# Tuning a helical minibinder against a DUF4145 protein

The target was a DUF4145 domain-containing protein from the Telluria group, possibly a single domain of it. Its binding site was mostly helical, with leucines, alanines and glycines bordered by polar and charged side chains.

Target sequence: MGGMRPDLLPDQQWKLMLGSFIHEFSRLEAHVFILCARSIGTDDTRKLTFGKRLDRIKASLKQQSPANSEGMLGLLREARGLAEFRNGLLHNTAFHGMGGSAPQMEEMEARLQQLELLLDALALA

Starting 63-residue binder: MSEEELEELLEELEEAAEENPGSNPFLFRILGAFLKFLLDRFSPREVRRKFRQIVQRFRSIVR

Co-folded model of the target and the binder:
Amino acid sequence: MGGMRPDLLPDQQWKLMLGSFIHEFSRLEAHVFILCARSIGTDDTRKLTFGKRLDRIKASLKQQSPANSEGMLGLLREARGLAEFRNGLLHNTAFHGMGGSAPQMEEMEARLQQLELLLDALALA
Amino acid sequence: MSEEELEELLEELEEAAEENPGSNPFLFRILGAFLKFLLDRFSPREVRRKFRQIVQRFRSIVR
């Protein structure tokens, strides 16, 4: 569920959307873990950060399927952008207690849509 | 995949992007990557079916 609650204050709306994003991002992390583990195994994958897992998946695709990897490489680029957005959110939230202003809400909605589409695509991988 | 089928899918992509004008700068890019991913892995019939399902779900969310 991710419906707007118009009765909520802007900060409450922001917290709801932030929670949704963090939850959905953890699903992205699970997909990326599985894809990386297919290439280098579960034990080695556990030793890597999310960004390094993306790097290993990219390297494996270029080695094994260079002609049929442009779509997936694009999806991995989107995953990296979402990770960078997440890192920025966590730093800003920790220092400022950011509220749910209209521009911040609009960007969060756009990132949730990006993330949901990415998850749909990776479910077919 | 025929040029007509690709054009049809691109029109659906453009329509999805236009329903969110200026509010989702990532939409065109990720839908394009998604379409390329489907074209890399599935037959044209399956690509059309899968991509339309995603666009329809996205339209219902955004609406």

The binder's helix 2 lay across target residues including G71, G74, L75, E78, L117 and L124, while its helix 3 reached Q113, L117 and D120. Every structure and outcome here was predicted, with no affinity measurement behind it. Each variant was made from, and compared with, the best design so far, called the baseline.

## 1. F to H at position 58

Binder F58, in helix 3, rested against target Q113 and L117. With histidine there, predicted binding was essentially unchanged, and the baseline stayed. H58 touched target E116 and L117 and hydrogen-bonded to D120, perhaps making up in polar contact what it gave up in hydrophobic surface.

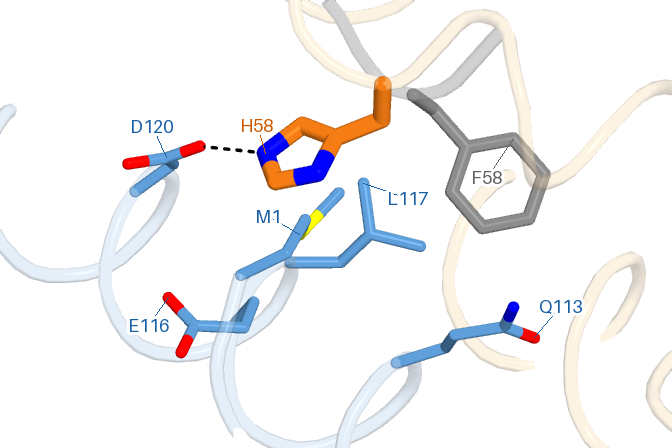
F to H at binder position 58, with the old side chain in gray, the new in orange, and target residues including Q113, E116, L117 and D120 in blue. In every panel, a dashed line is a polar contact in that particular model; the text counts only contacts that most of the models share.

## 2. L to W at position 38

Binder L38, in helix 2, only grazed target L124. Tryptophan was strongly disfavored by the calculation and was dropped. No reliable complex emerged, so contacts could not explain the result, though the bulky ring may have crowded the binder's own helices.

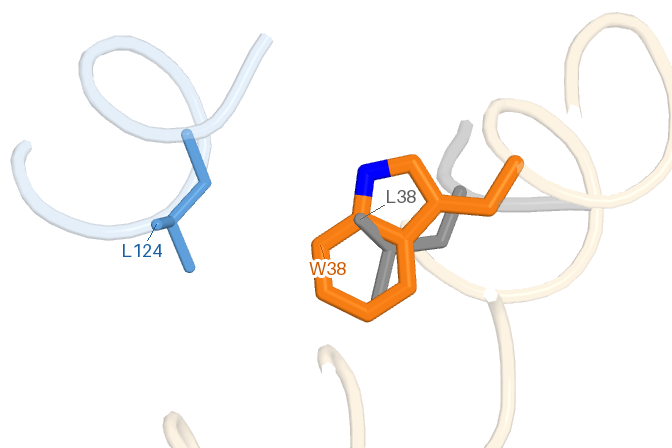
L to W at binder position 38, beside target L124.

## 3. F to E at position 26

Binder F26, early in helix 2, covered target A110, R111 and Q114. Glutamate reduced predicted binding, so F26 remained. The binder shifted, and E26 formed a salt bridge with target R77. Binder N24 lost its contacts with target A110 and Q113, and binder R29 its packing on target E78. The new ion pair apparently did not repay those losses.

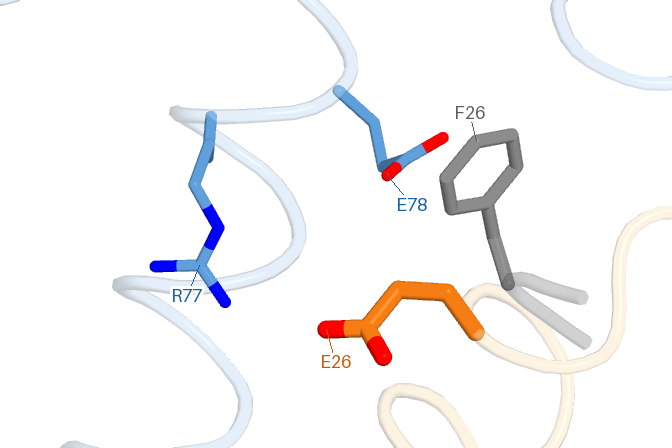
F to E at binder position 26, near target R77 and E78, with the old binder overlaid on the new pose.

## 4. E to A at position 18

Binder E18, in helix 1, had no consistent contact with the target. The alanine variant was far superior by the score and became the baseline.

A18 made no steady contact either, but helix 2 sat differently. Binder L27 gained target Q113 and L117, binder F34 exchanged target D120 for A125, and binder F37 left target L75 and L124. The effect was presumably indirect: alanine favors helices, and it removed one charge from a very acidic stretch.

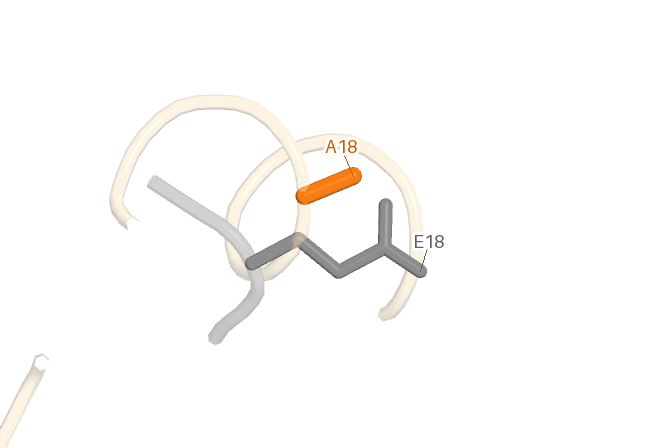
E to A at binder position 18, with the old binder overlaid on the new pose and no target residue close enough to draw.

## 5. L to V at position 27

Binder L27, in helix 2, now lay against target Q113 and L117. Valine improved predicted binding and was carried forward. V27 touched the same residues, so the contacts alone did not explain the gain. Its shorter side chain may have fitted the space more comfortably.

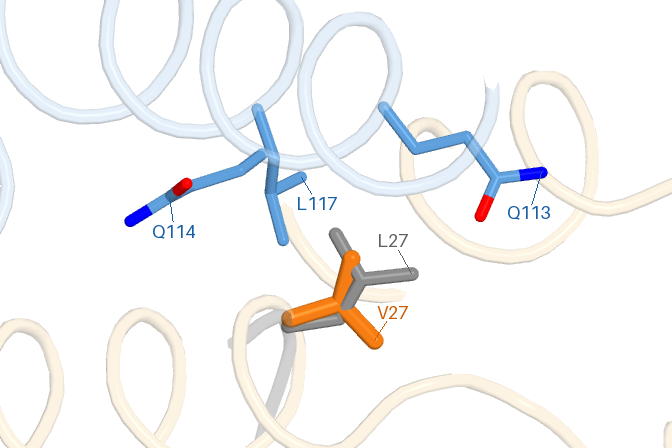
L to V at binder position 27, with target Q113, Q114 and L117.

## 6. V to L at position 62

Binder V62, at the end of helix 3, brushed target Q113. Leucine was predicted to be highly damaging and was not kept. L62 still only skimmed Q113, while binder V27 lost that residue and binder N24 gained a hydrogen bond to the target A110 backbone. The longer side chain may have disturbed neighboring packing, though these small changes hardly explained so large a drop.

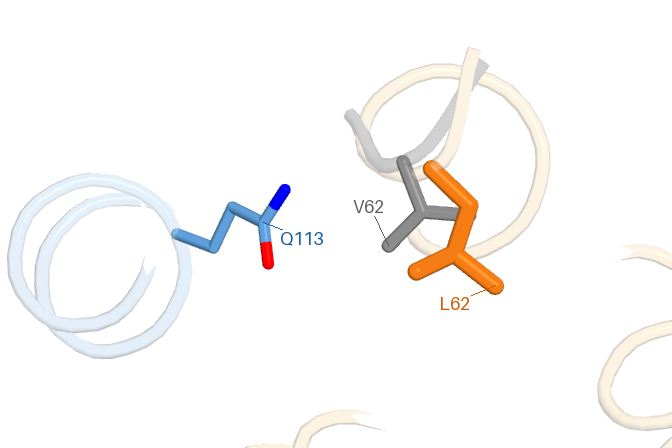
V to L at binder position 62, beside target Q113.

## 7. I to L at position 54

Binder I54, in helix 3, met target L117, A121 and L124. The calculation rated leucine about equal, leaving the baseline in place. L54 kept those contacts and added target D120, suggesting that either branching pattern could cover this hydrophobic patch.

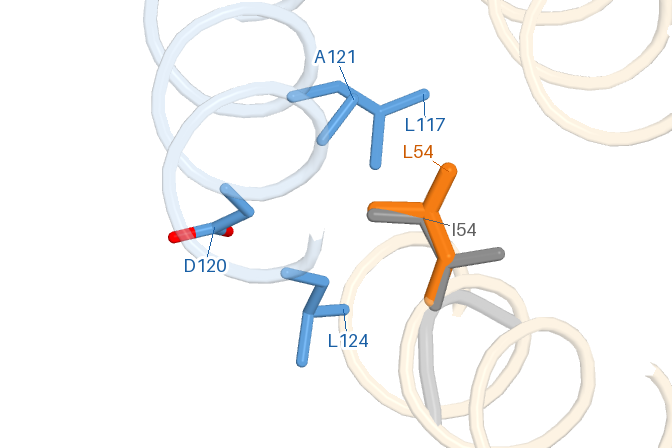
I to L at binder position 54, with target L117, D120, A121 and L124.

## 8. I to P at position 30

Binder I30, in helix 2, nestled among target E78, Q114, L117 and L118. Proline underperformed severely in silico and was discarded. The binder could no longer be placed with confidence. Proline lacks the backbone amide hydrogen that helices depend on, so it probably distorted helix 2 at the center of the interface.

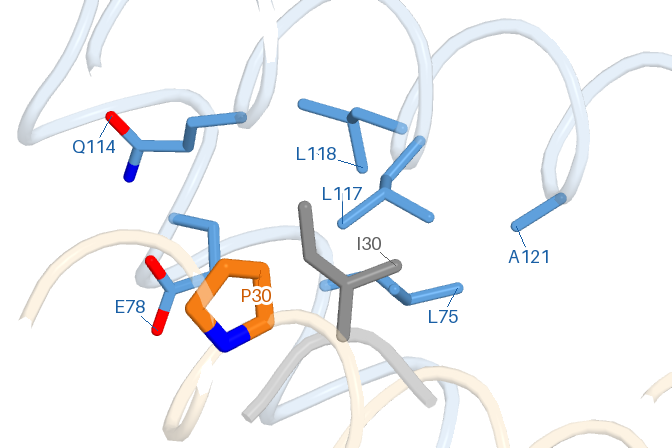
I to P at binder position 30, with target E78, Q114, L117 and L118.

## 9. F to E at position 26

In the baseline carrying A18 and V27, binder F26 still contacted target A110, R111 and Q114. Glutamate was inferior by the score and was set aside. This time E26 formed a salt bridge with target R111 and touched Q114. The cost of stripping water from a carboxylate, or repulsion from nearby target E78, may have outweighed the pairing.

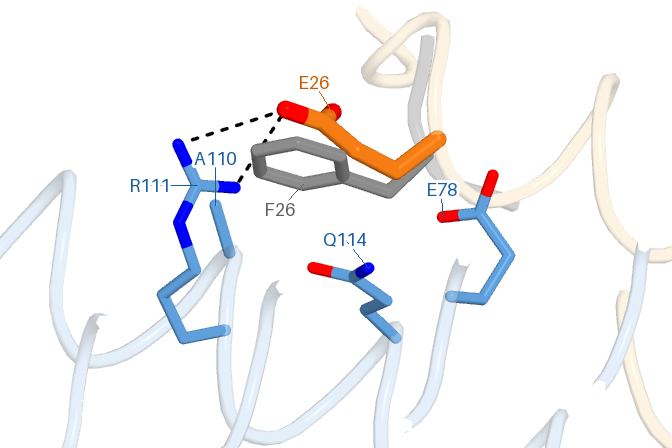
F to E at binder position 26, with target E78, A110, R111 and Q114.

## 10. Positions 26, 33, 41 and 42

This variant combined F to S at position 26, A to H at position 33, R to N at position 41 and F to K at position 42. In helix 2, binder F26 had covered target A110, R111 and Q114, A33 had sat on target G74 and L75, and R41 had hydrogen-bonded to the target N68 backbone. Binder loop residue F42 had grazed target A125.

The combination was favored by the calculation and became the baseline. S26 retained only Q114, the other three kept their partners, and binder I54 lost target L124. Replacing possibly exposed phenylalanines with polar residues may have helped, but no single mutation could be credited.

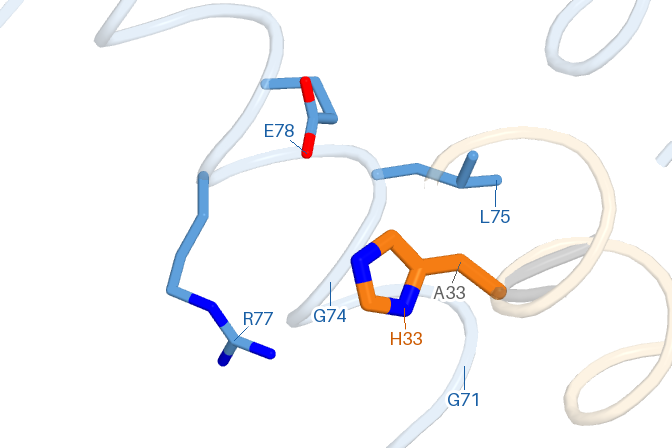
A to H at binder position 33, with target G71, G74, L75, R77 and E78.

## 11. D to E at position 40

Binder D40, late in helix 2, leaned on target N68. Glutamate was predicted to be tolerated, with no clear gain, so D40 stayed. E40 also reached target E70 and hydrogen-bonded to the backbone of E70 and G71, while binder H33 gained target E78. The longer side chain's flexibility may have offset these additions.

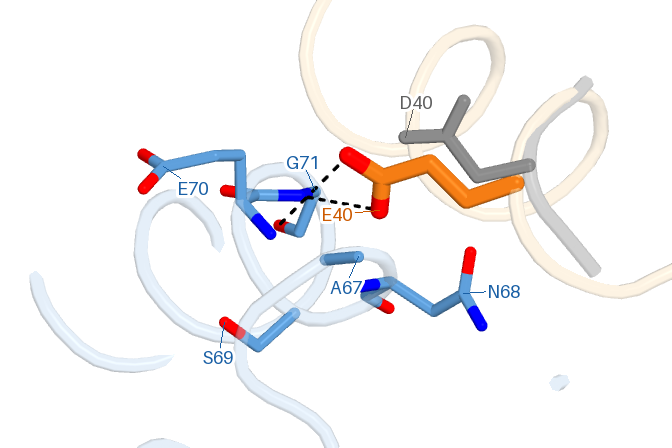
D to E at binder position 40, with target N68, E70 and G71.

## 12. F to D at position 58

Binder F58 by now made only light contact with target L117. Predicted binding was reduced with aspartate, and the baseline held. D58 packed against L117, and binder N24 and I54 gained contacts, but binder I61 lost target Q113, E116 and L117. A negative charge probably suited neither that leucine nor the acidic target residues E116 and D120.

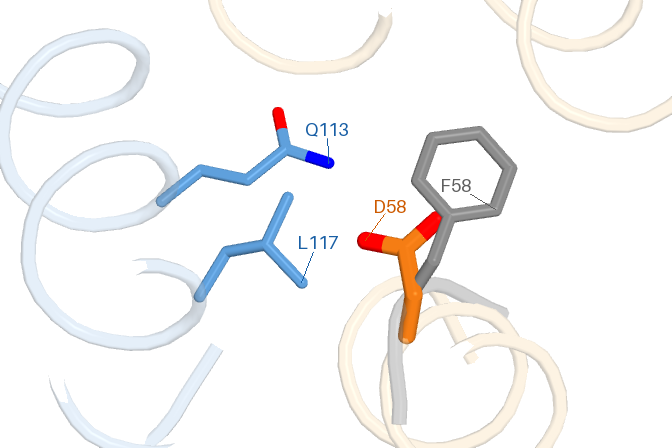
F to D at binder position 58, with target Q113 and L117.

## 13. R to N at position 57

Binder R57, in helix 3, lay against target D120 and formed a salt bridge with it. Asparagine left predicted binding about the same and was not adopted. N57 touched and hydrogen-bonded to D120, and binder I54 regained target L124. A neutral polar partner therefore seemed sufficient for this aspartate.

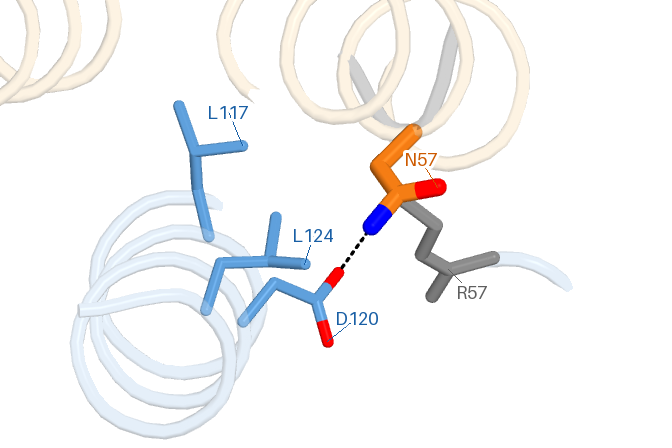
R to N at binder position 57, with target L117, D120 and L124.

## 14. Positions 21, 37, 54 and 58

The mutations were P to V at position 21, F to Y at position 37, I to L at position 54 and F to A at position 58. Binder P21, in a loop, had no regular target partner. F37 had contacted target G71, M72 and A125, I54 had met target L117 and A121, and F58 had brushed L117.

The variant performed on a par with the baseline in silico and was not retained. Binder V21 still lacked a partner, Y37 kept the same ones, L54 added target D120 and L124, and A58 packed against target L117. The main hydrophobic contacts seemed preserved, though opposing effects could have canceled.

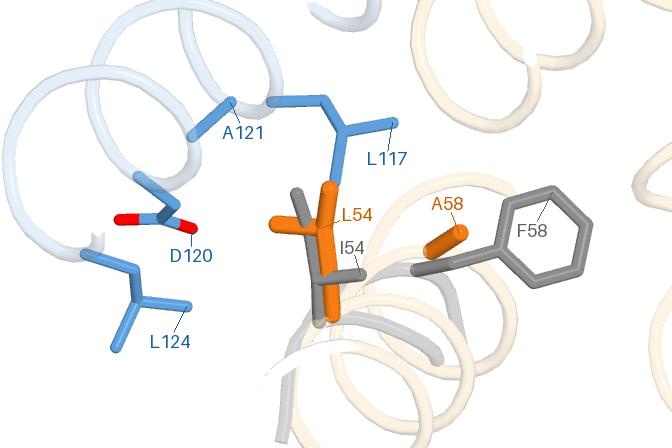
I to L at binder position 54 and F to A at position 58, with target L117, D120, A121 and L124.

## 15. Positions 29, 31, 33 and 41

Helix 2 received R to H at position 29, L to I at position 31, H to M at position 33 and N to E at position 41. Binder R29 had formed a salt bridge with target E78, and L31 had touched target L117. H33 had covered target G74 and L75, and N41 had hydrogen-bonded to the target N68 backbone.

Predicted binding was sharply reduced, and the set was dropped. The calculation found no dependable binding arrangement. Losing the arginine's charge opposite target E78 was one plausible cause, but no variant tested it alone.

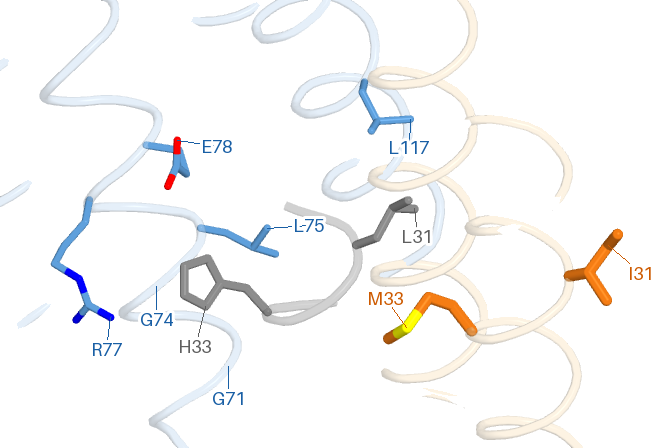
H to M at binder position 33 and L to I at position 31, near target G74, L75, E78 and L117, with the variant overlaid on the earlier design's pose.

## 16. Positions 30, 31, 50 and 54

This variant carried I to T at position 30, L to V at position 31, K to Q at position 50 and I to F at position 54. Binder I30 had contacted target E78, Q114, L117 and L118. Binder L31 and I54 had both met target L117, with I54 also on A121, and binder K50 in helix 3 had hydrogen-bonded to the target L124 backbone.

The calculation heavily disfavored the set, so the baseline stood. T30 kept only L117 and L118, V31 lost steady contact, Q50 merely grazed L124, and F54 added target D120. Binder H33 gained hydrogen bonds, while binder N24 lost its bond to target Q113. Thinner hydrophobic packing at the center was a likely contributor, though the mutations could not be separated.

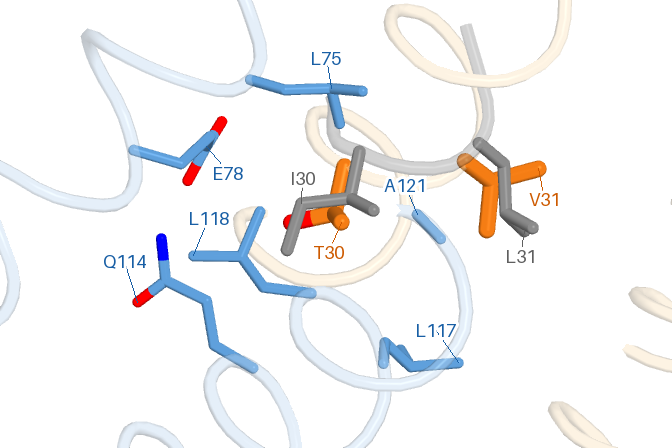
I to T at binder position 30 and L to V at position 31, with target E78, Q114, L117 and L118.

## 17. F to I at position 58

Binder F58 just reached target L117. Isoleucine underperformed in silico and was not kept. I58 packed against L117, and binder N24 and I54 gained contacts, but binder L31 lost its hold on that target leucine. Branching close to the backbone may have displaced a useful neighbor.

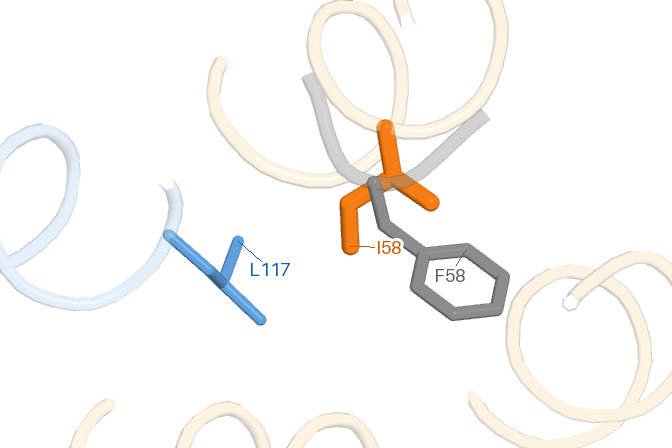
F to I at binder position 58, beside target L117.

## 18. Positions 26, 41, 55 and 58

Here the mutations were S to E at position 26, N to Q at position 41, V to I at position 55 and F to A at position 58. Binder S26 had touched target Q114, N41 had hydrogen-bonded to the target N68 backbone, and F58 had skimmed target L117. Binder V55, in helix 3, had no steady target contact.

The variant was far inferior by the score and was discarded. E26 kept Q114 and formed a salt bridge with target R111, Q41 preserved the backbone bond, I55 stayed out of contact, and A58 packed against L117. Given variants 3 and 9, E26 was a natural suspect, but it was not isolated here.

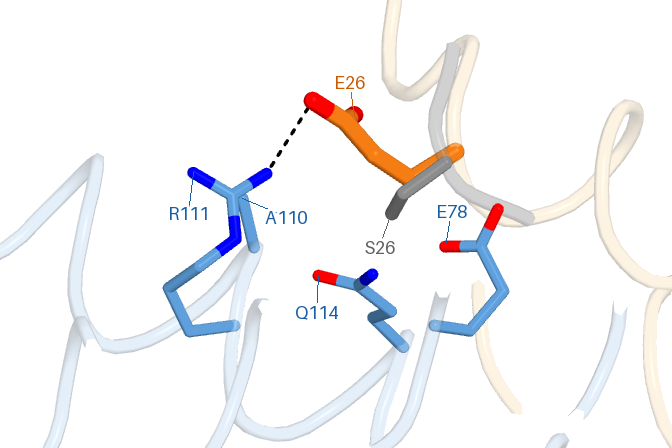
S to E at binder position 26, with target E78, A110, R111 and Q114.

## 19. I to V at position 30

Binder I30 sat against target E78, Q114, L117 and L118. With valine, predicted binding was roughly unchanged, and I30 remained. V30 kept E78 and L117, and binder H33 gained target E78. The position apparently accepted a slightly smaller side chain that was still hydrophobic and left the helix intact.

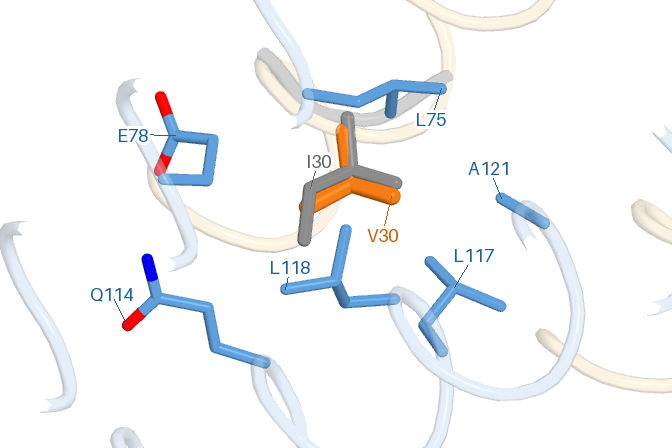
I to V at binder position 30, with target E78, Q114, L117 and L118.

## The final design and what this target wants

The best design was variant 10, whose predicted binding was greatly improved over the start. It carried E to A at position 18, F to S at position 26, L to V at position 27, A to H at position 33, R to N at position 41 and F to K at position 42.

Final sequence: MSEEELEELLEELEEAAAENPGSNPSVFRILGHFLKFLLDNKSPREVRRKFRQIVQRFRSIVR

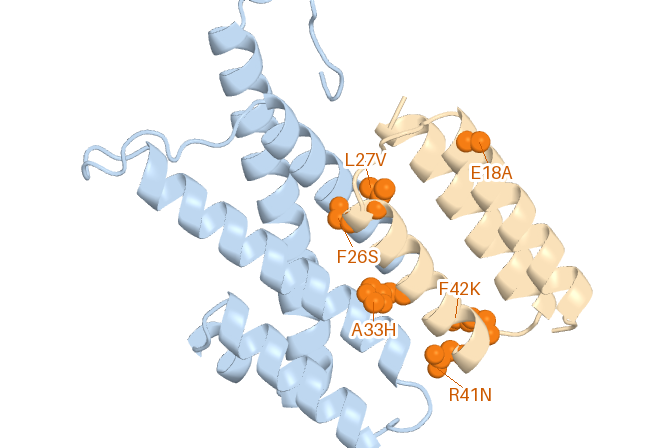
The whole final complex, with the target in pale blue, the binder in pale orange, and side chains that differ from the start as orange spheres.

The predictions favored an intact helix 2 with a hydrophobic face. Binder V27, I30 and L31, joined by I54 and I61 from helix 3, gathered aliphatic side chains around target L117, with valine tolerated at position 30 and leucine at 54. The binder's aromatic F34 covered target A121, L124 and A125, and F37 covered target G71, M72 and A125.

Around that core, the favored design used polar residues. Binder R29 paired with target E78, and binder R57 with target D120, where asparagine also served. Binder N24, N41 and K50 hydrogen-bonded to target Q113, N68 and L124, respectively. Away from the interface, alanine was much preferred to glutamate at binder position 18.

The calculations argued against glutamate at binder position 26, proline at 30, tryptophan at 38, aspartate or isoleucine at 58, and leucine at 62. They also disfavored both combinations that altered L31 together with R29 or I30. Added salt bridges and hydrogen bonds were, by themselves, a poor guide to improved predicted binding.